A two-helix minibinder against heat resistant agglutinin 1

A phenylalanine on a strand, just beyond a leucine-bearing loop, marked one side of the site on heat resistant agglutinin 1 protein. The surrounding surface was largely nonpolar, and the binder was a 65-residue miniprotein with two helices. All structures and effects on binding described here came from computational prediction, not laboratory measurement.

Target sequence: MIRFDALALAAMMASACAGTAFASDLPPEIKMPEVSVKDAQGWYVRGDFGYAINASHGDTSFRTYDPADGDYSSGRFDSDRFSDDFSGGLGVGYQFNDLFRADLTGDYFSGDYEGRTSSASPCSGSAGGTGCSTKARSSFKAGSLMVNGYVDLGTLAGFTPYVGAGLGATRISWSSVNAVGSCVDGSSSCGGSSSVSTRYPGDSDWRFTYALMAGVAYEVAPNVKLDLGYRFSHVAGGDMFGYSAADSAAGAGGTMGRDGALSRHEIRVGLRITTW

Starting binder sequence: SAEEARKEIYRIFLEGQLVMLDILEDKTREKMEEDGDDFNEFGKAFLEFIDEMKEPIREALALLD

Predicted structure:
Amino acid sequence: MIRFDALALAAMMASACAGTAFASDLPPEIKMPEVSVKDAQGWYVRGDFGYAINASHGDTSFRTYDPADGDYSSGRFDSDRFSDDFSGGLGVGYQFNDLFRADLTGDYFSGDYEGRTSSASPCSGSAGGTGCSTKARSSFKAGSLMVNGYVDLGTLAGFTPYVGAGLGATRISWSSVNAVGSCVDGSSSCGGSSSVSTRYPGDSDWRFTYALMAGVAYEVAPNVKLDLGYRFSHVAGGDMFGYSAADSAAGAGGTMGRDGALSRHEIRVGLRITTW
Amino acid sequence: SAEEARKEIYRIFLEGQLVMLDILEDKTREKMEEDGDDFNEFGKAFLEFIDEMKEPIREALALLD
Repeated sequence: MIRFDALALAAMMASACAGTAFASDLPPEIKMPEVSVKDAQGWYVRGDFGYAINASHGDTSFRTYDPADGDYSSGRFDSDRFSDDFSGGLGVGYQFNDLFRADLTGDYFSGDYEGRTSSASPCSGSAGGTGCSTKARSSFKAGSLMVNGYVDLGTLAGFTPYVGAGLGATRISWSSVNAVGSCVDGSSSCGGSSSVSTRYPGDSDWRFTYALMAGVAYEVAPNVKLDLGYRFSHVAGGDMFGYSAADSAAGAGGTMGRDGALSRHEIRVGLRITTW
Repeated sequence: SAEEARKEIYRIFLEGQLVMLDILEDKTREKMEEDGDDFNEFGKAFLEFIDEMKEPIREALALLD
């Protein structure tokens, strides 16, 4: 994703739109239905809600700064937890015929992150011979813009299965990362309460995103379809948080933490309202 | 045959719909237990919607047999 910018992303999305219009070379056993192909043509709007049944991410990495040496050290959390619940989206699209449609969608989702790491070195302000267990927490808000293409696989009893794919970009904005270090006994004992809290400023950037979709639309009225579908989406990793004020004052620069790629498995329920 | 392949594709997608509805039902019940009063009214309505959607799907599956 390095050197990825808005102009390059826009060009890739435009190319993907042309590709999605022809990604419908389906196996012969997927039968094209009736001869009424030209009757299904026109603009539509859609609204969707999604529920993330599973979300996973690549390793969250960070580099710590040592003001004494001016050096950086790389690290990763020993364990982490990533969660989000719901998403919402709106879109406008065009049905070219009974087989092909494309749309432009905007989606919003948010989630929480907790990472844990431990060190044999003391927490700040703790005695030598003790260790440190750190819990880092943050949350994010994300907005996506996607260009999607679909192949409708024919209608039976009011149900129209489909498959689809999309490309786009997602802006993920992280809140401040709150890291709490707790003293852990080692060769020396921790005395009393010895937690240290450090706050790292959150960061944001745009990340390349792709999605794969499969589902079924159900015609509930002549111009209204109910859609229940699955969407897999993949958002590239990027900047997550910066250095604390103290580290920045001591010479630290650049990005301290980066999130890994985010993969989301969603069930989506939506309505599609057509102009025909 | 080509007709049997078409029916099997429809069956796979419709059975997938039932699986997704079951997952949504389970998660809705879980959320109702976690959030309590704030979510309960929406959760009950959504569970009724899920139940209503399963029947047409099962009827469509029966037509494929």

The binder's first helix ran from target L153 and P161, across V216 and L228, to I267 and Y51. Its second helix lay against target L226, F159 and L156. Each variant was made from the best design so far, called the parent sequence, and compared with it.

The first variant combined A5M and P56K. Binder A5, in the first helix, had no steady contact, while P56, in the second, grazed target F159 and Y218. Predicted binding after these substitutions was better than that of the parent sequence. K56 packed against both rings, binder M53 gained contact with target F159, and M5 only brushed target F22. Lysine's long hydrocarbon stem suits aromatic faces, and removing proline may have steadied the helix, although neither substitution was tested alone. Both were carried forward into the new parent sequence.

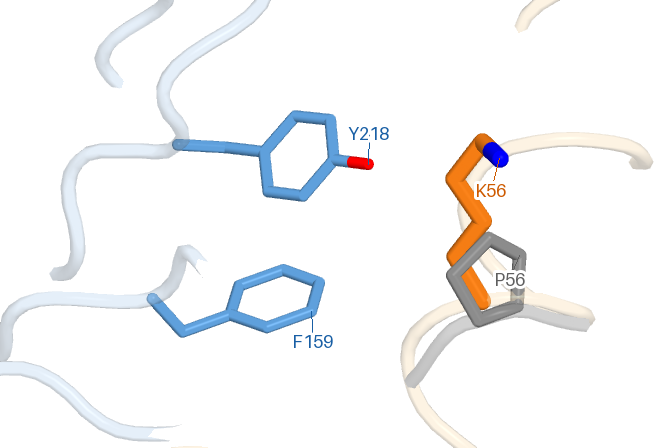
P56K beside target F159 and Y218, with the old side chain in gray, the new one in orange and target residues in blue. In every panel, a dashed line is a polar contact in that particular model; a bond that most other predictions lack is treated as absent in the text.

E3Q and Q17K altered the first helix. Binder E3 made no steady contact, but Q17 lay against target V216 and L228 and hydrogen-bonded to the latter's backbone. The binder bearing this pair was predicted to underperform the parent sequence by a wide margin. Q3 remained free, the binder shifted, and K17 bonded to the backbone of target A214 instead. A positive charge among nonpolar side chains was a plausible cost.

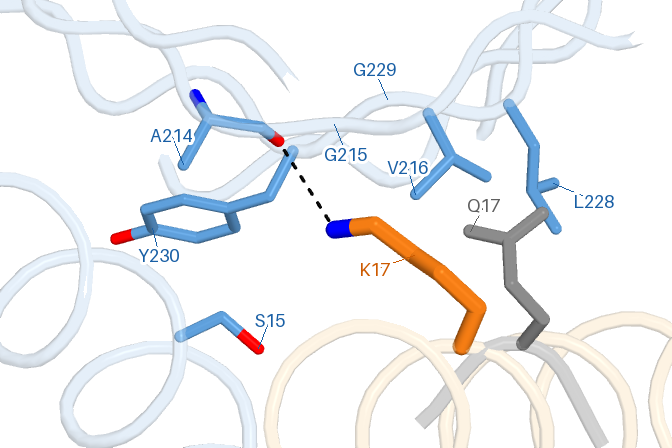
Q17K near target A214, G215, V216 and L228.

M5V, F13L, M20F and I57M came together. Binder M5 had brushed target F22, and F13 had filled a patch including target L153, P161, V163 and V216. Binder M20 had reached target L228, Y230 and I267, and I57 had rested on target F159. Under these substitutions, the interface was expected to become much weaker, and no reliable bound arrangement emerged. Leucine may have covered the broad patch poorly, but the other changes could also have contributed.

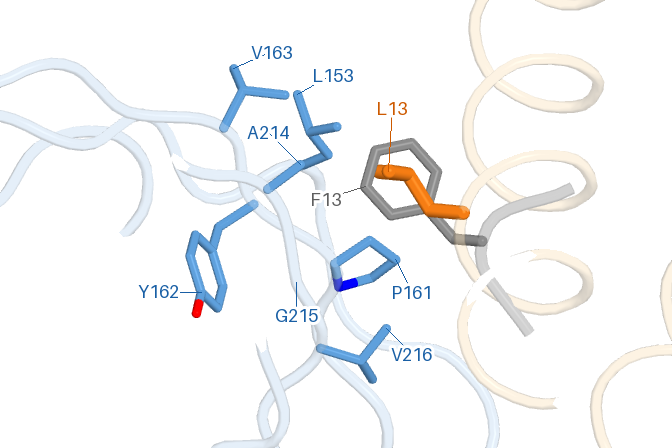
F13L among target L153, P161, V163 and V216.

R6E changed a binder residue without steady contacts, and I23F replaced one touching target D5, Y51 and I267. This variant brought a large loss in predicted affinity. E6 stayed free, while F23 kept the old partners and added target I53. Binder K27 formed a salt bridge with target D5, but M53 and K56 left target F159. The larger ring may have gained local contact at the second helix's expense.

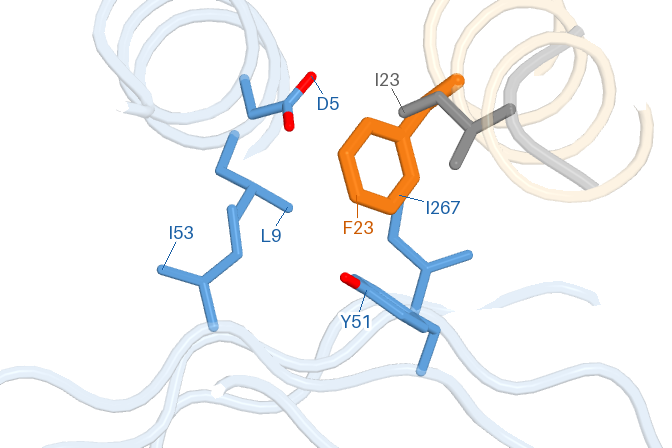
I23F beside target D5, Y51, I53 and I267.

The next variant carried M5F, V19A, K27R and K56G. Binder M5 and V19 had made only glancing contacts, K27 had lain on target Y51, and K56 on target F159 and Y218. Judged against the parent sequence, the set conferred greatly diminished binding in the model. F5 and A19 had no steady partners. R27 kept target Y51 and bonded to the backbone of target I53, but G56 scarcely reached target F159. Glycine removed a packing side chain and probably loosened the helix.

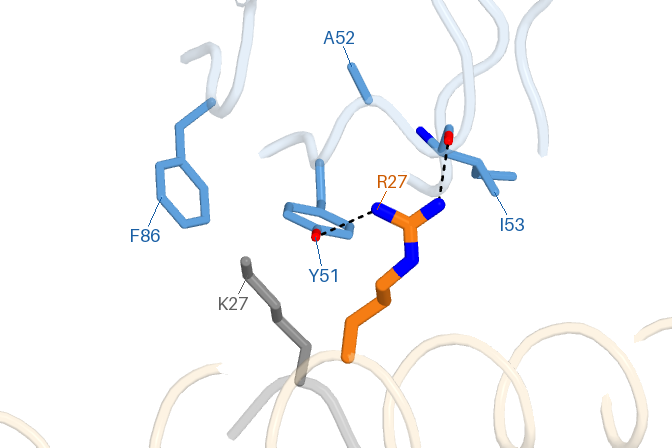
K27R near target Y51, I53 and F86.

F13R replaced the binder ring resting on target L153, P161 and V216, while L63A shortened a side chain that grazed target A157. The prediction was a far worse binder, with no dependable placement on the target. Burying arginine's charge in a nonpolar patch was the likelier cause, given how little binder L63 had touched.

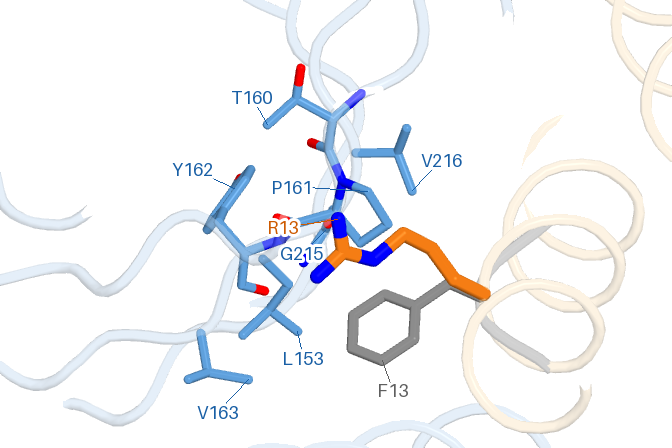
F13R overlaid on the parent arrangement, near target L153, P161, V163 and V216.

Y10F, L14F, M20L and D65N were introduced together. Binder Y10 had hydrogen-bonded to the backbone of target L153 and G154 and packed against target L156 and P161. Binder L14 had touched target F159, M20 had lain around target L228 and I267, and D65 had been free. Computed binding was on par with that of the parent sequence, which was retained. F10 kept the ring packing without the hydrogen bonds, F14 added target L156, L20 held target L228 and I267, and N65 stayed free. The tyrosine hydroxyl therefore appeared dispensable in this combination.

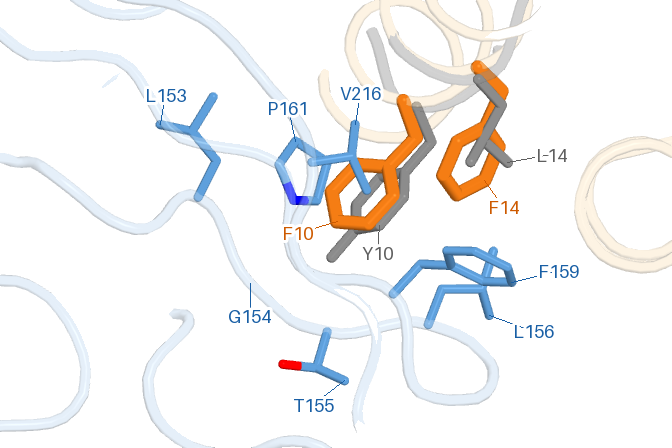
Y10F and L14F beside target L153, L156, F159 and P161.

Another variant joined R6E, L24A, F49L and A60F. Binder R6 had no steady partner, whereas L24, F49 and A60 touched target I267, L226 and F159, respectively. The binder bearing these substitutions fell far short of the parent sequence in predicted binding, and its position was uncertain. Trimming positions 24 and 49 may have left gaps, while a ring at 60 may have crowded target F159.

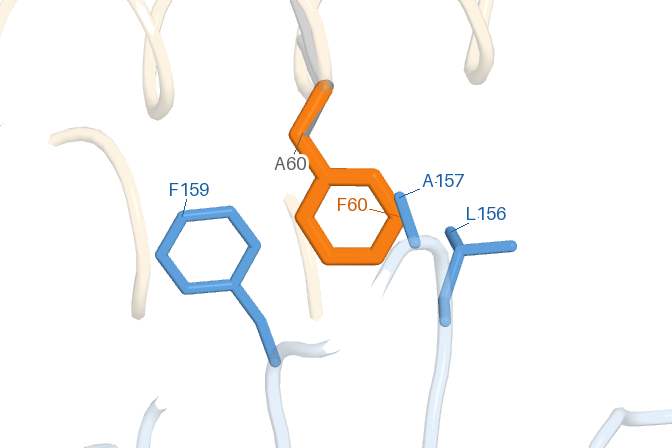
A60F overlaid on the parent arrangement, beside target L156, A157 and F159.

I12L, Q17L, L24I and L64F followed. Binder I12 had touched target S15, Q17 had bonded to the backbone of target L228, and L24 and L64 had met target I267 and L156, respectively. The modelled interface became much weaker, with no trustworthy complex. Leucine at 17 could not supply the side-chain hydrogen bond, but any of the altered shapes might have been responsible.

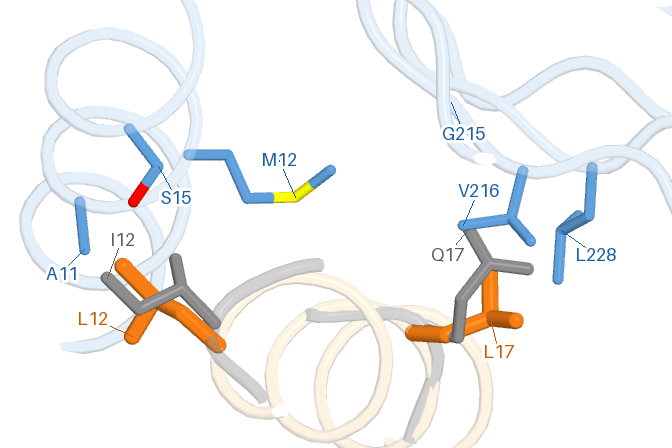
Q17L and I12L near target M12, S15, V216 and L228.

V19Q changed a binder residue skimming target D5 and A8, and M20A shortened one spanning target L9, L228, G229, Y230 and I267. Predicted affinity suffered a large loss. The binder moved, Q19 found no steady partner, and A20 retained only target I267. Alanine was probably too short to fill this space.

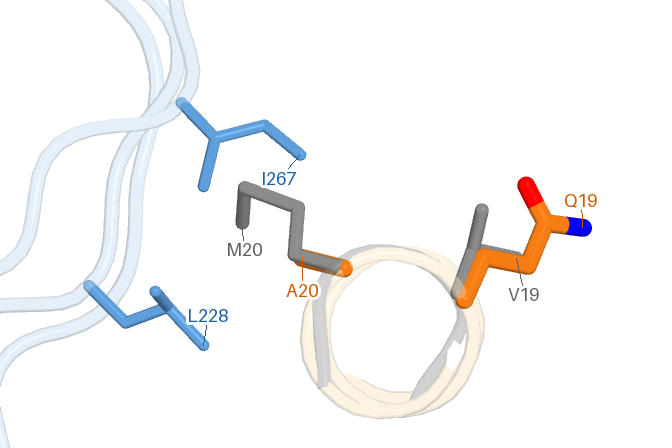
M20A and V19Q, with target L228 and I267.

K56R and A60R altered second-helix residues that both touched target F159, with K56 also meeting target Y218. Judged against the parent sequence, the pair conferred diminished predicted binding. R60 kept target F159 and bonded to the backbone of target A157, and binder Q17 bonded to target Y218. However, R56 had no steady contact, binder M53 and I57 left target F159, and L64 left target L156. The new hydrogen bonds apparently did not repay the lost packing.

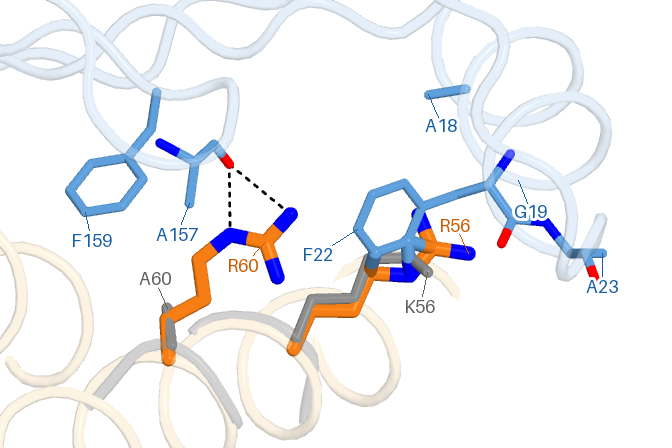
A60R and K56R near target A157 and F159.

G16M and I57Y enlarged binder residues that had grazed target M12 and rested on target F159, respectively. The prediction was essentially no change in binding, and the parent sequence stood. In a shifted complex, M16 reached target A11 and A214 and Y57 kept target F159, while binder M53 and K56 lost that ring. Gains and losses may have cancelled.

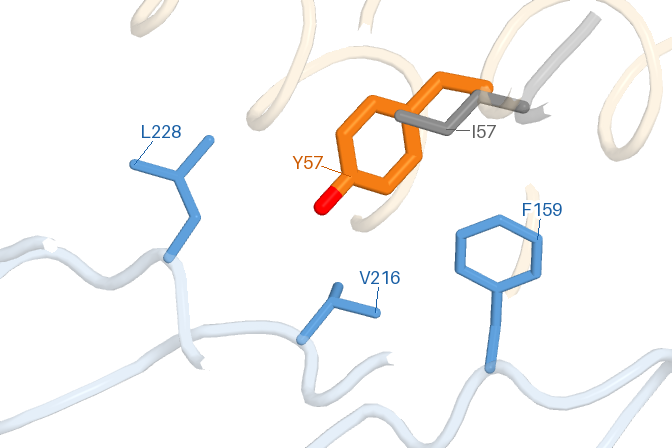
I57Y with target F159, V216 and L228.

M5I, R6S, K27H and I57F were then combined. Binder M5 and R6 had touched little or nothing, while K27 lay on target Y51 and I57 on target F159. Predicted binding was far worse than that of the parent sequence, and the complex could not be placed reliably. The contacts offered no explanation, and bulk at 57 seemed insufficient, since tyrosine had been tolerated there.

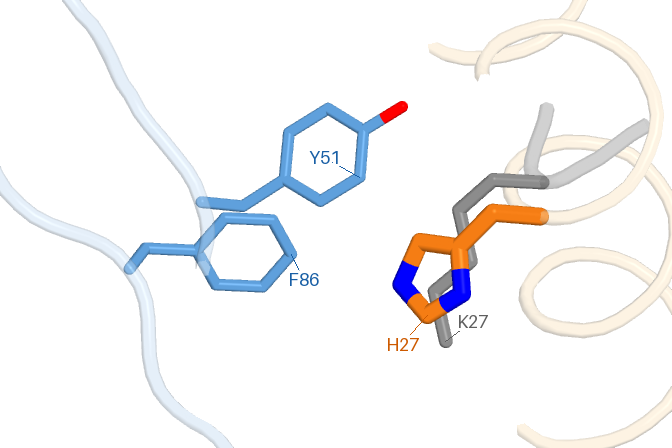
K27H near target Y51 and F86.

Y10F, F13I, M20A and M53F changed both helices. Binder Y10 and F13 had flanked target P161, M20 had covered target L228 and I267, and M53 had touched target F159, Y218 and L226. The binder bearing them was expected to underperform the parent sequence severely, and no convincing complex formed. Y10F had been tolerated before, so suspicion fell more on the smaller side chains at 13 and 20, though M53F could not be excluded.

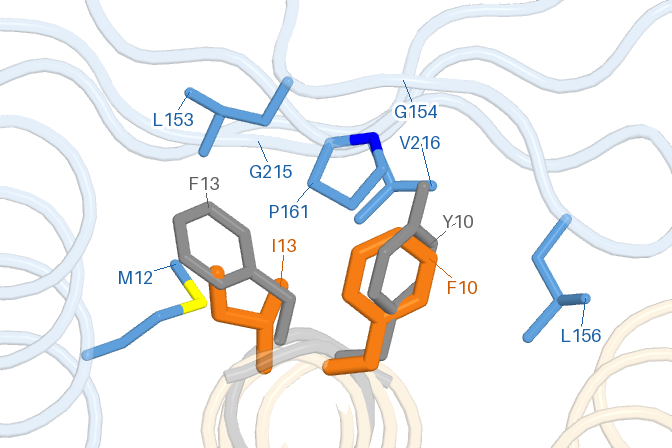
F13I and Y10F overlaid on the parent arrangement, near target L153, L156, P161 and V216.

I9T changed a binder residue that brushed target G19, and Y10D replaced the ring lying against target G154, L156 and P161. Under this pair, the predicted interface became weaker. T9 had no steady contact, and D10 only skimmed target L156 and P161. The binder shifted, gaining target F86 and V269, while its M53, K56 and I57 all left target F159. A short, charged aspartate was probably a poor cover for the nonpolar loop.

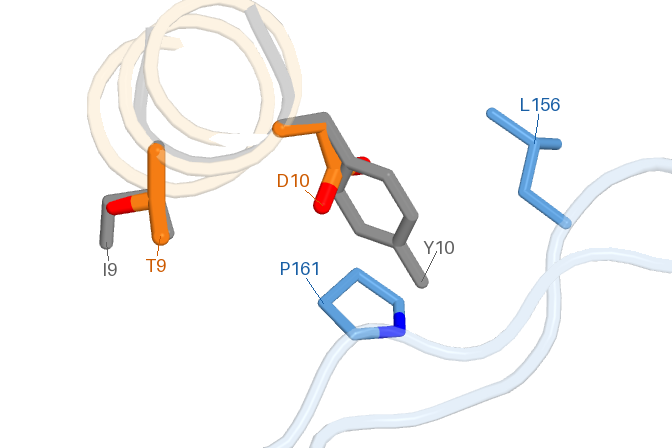
Y10D and I9T, with target L156 and P161.

Y10F, Q17S, M20E and E52F formed another set. Binder Y10 and Q17 had hydrogen-bonded to the target backbone, M20 had packed around target L228 and I267, and E52, in the second helix, had been free. This variant gave a gain in predicted affinity. F10 lay against target G154, T155, L156 and P161, S17 lightly touched target V216 and L228, and E20 met target M12 and I267. F52 made a new contact with target Y218, and binder F49 reached target V269, although M53 lost target F159 and L226. The added aromatic packing may have outweighed the losses, but no substitution was isolated, and the contacts did not explain why glutamate was accepted at 20. All four were carried forward.

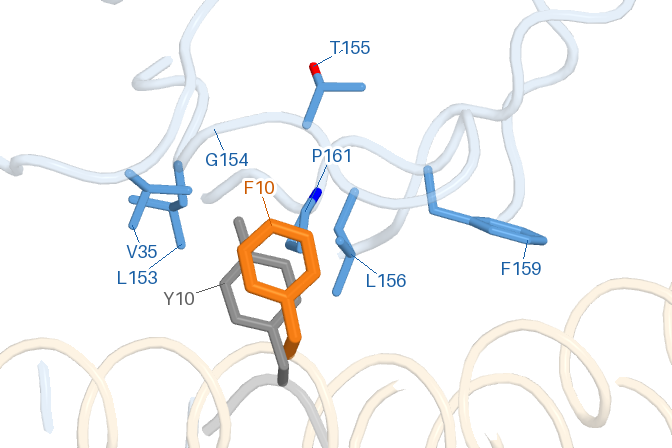
Y10F beside target G154, T155, L156 and P161.

That variant was the best overall, with a confidently modelled interface and better predicted binding than the starting design. It carried A5M, Y10F, Q17S, M20E, E52F and P56K.

Final binder sequence: SAEEMRKEIFRIFLEGSLVELDILEDKTREKMEEDGDDFNEFGKAFLEFIDFMKEKIREALALLD

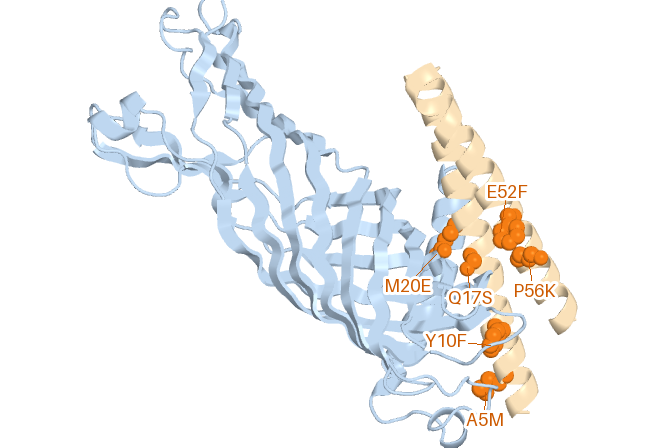
The whole final complex, with the target in pale blue, the binder in pale orange and side chains that differ from the start as orange spheres.

The predictions favored broad nonpolar coverage from both helices. On the first, they favored an aromatic ring at binder position 10 against target L156 and P161, and phenylalanine at 13 over target L153, V163 and V216. Every variant replacing F13 fared badly, though always alongside other changes. Binder L21, I23, L24 and K27 continued the interface across target L228, I267 and Y51. On the second helix, the favored design placed binder F49 on target L226 and V269, F52 and M53 on target Y218, and K56 between target Y218 and F159. Binder L14, I57 and A60 also enclosed target F159, while L64 met target L156.

Binder positions 17 and 20 were more permissive, accepting glutamine or serine and methionine, leucine or glutamate, respectively, in the combinations tried. The predictions disfavored variants with charge at 10, 13 or 17, alanine at 20, glycine at 56, or bulky residues at 23 or 60. Overall, they favored preserving the packing around target P161 and F159 over adding hydrogen bonds at its expense.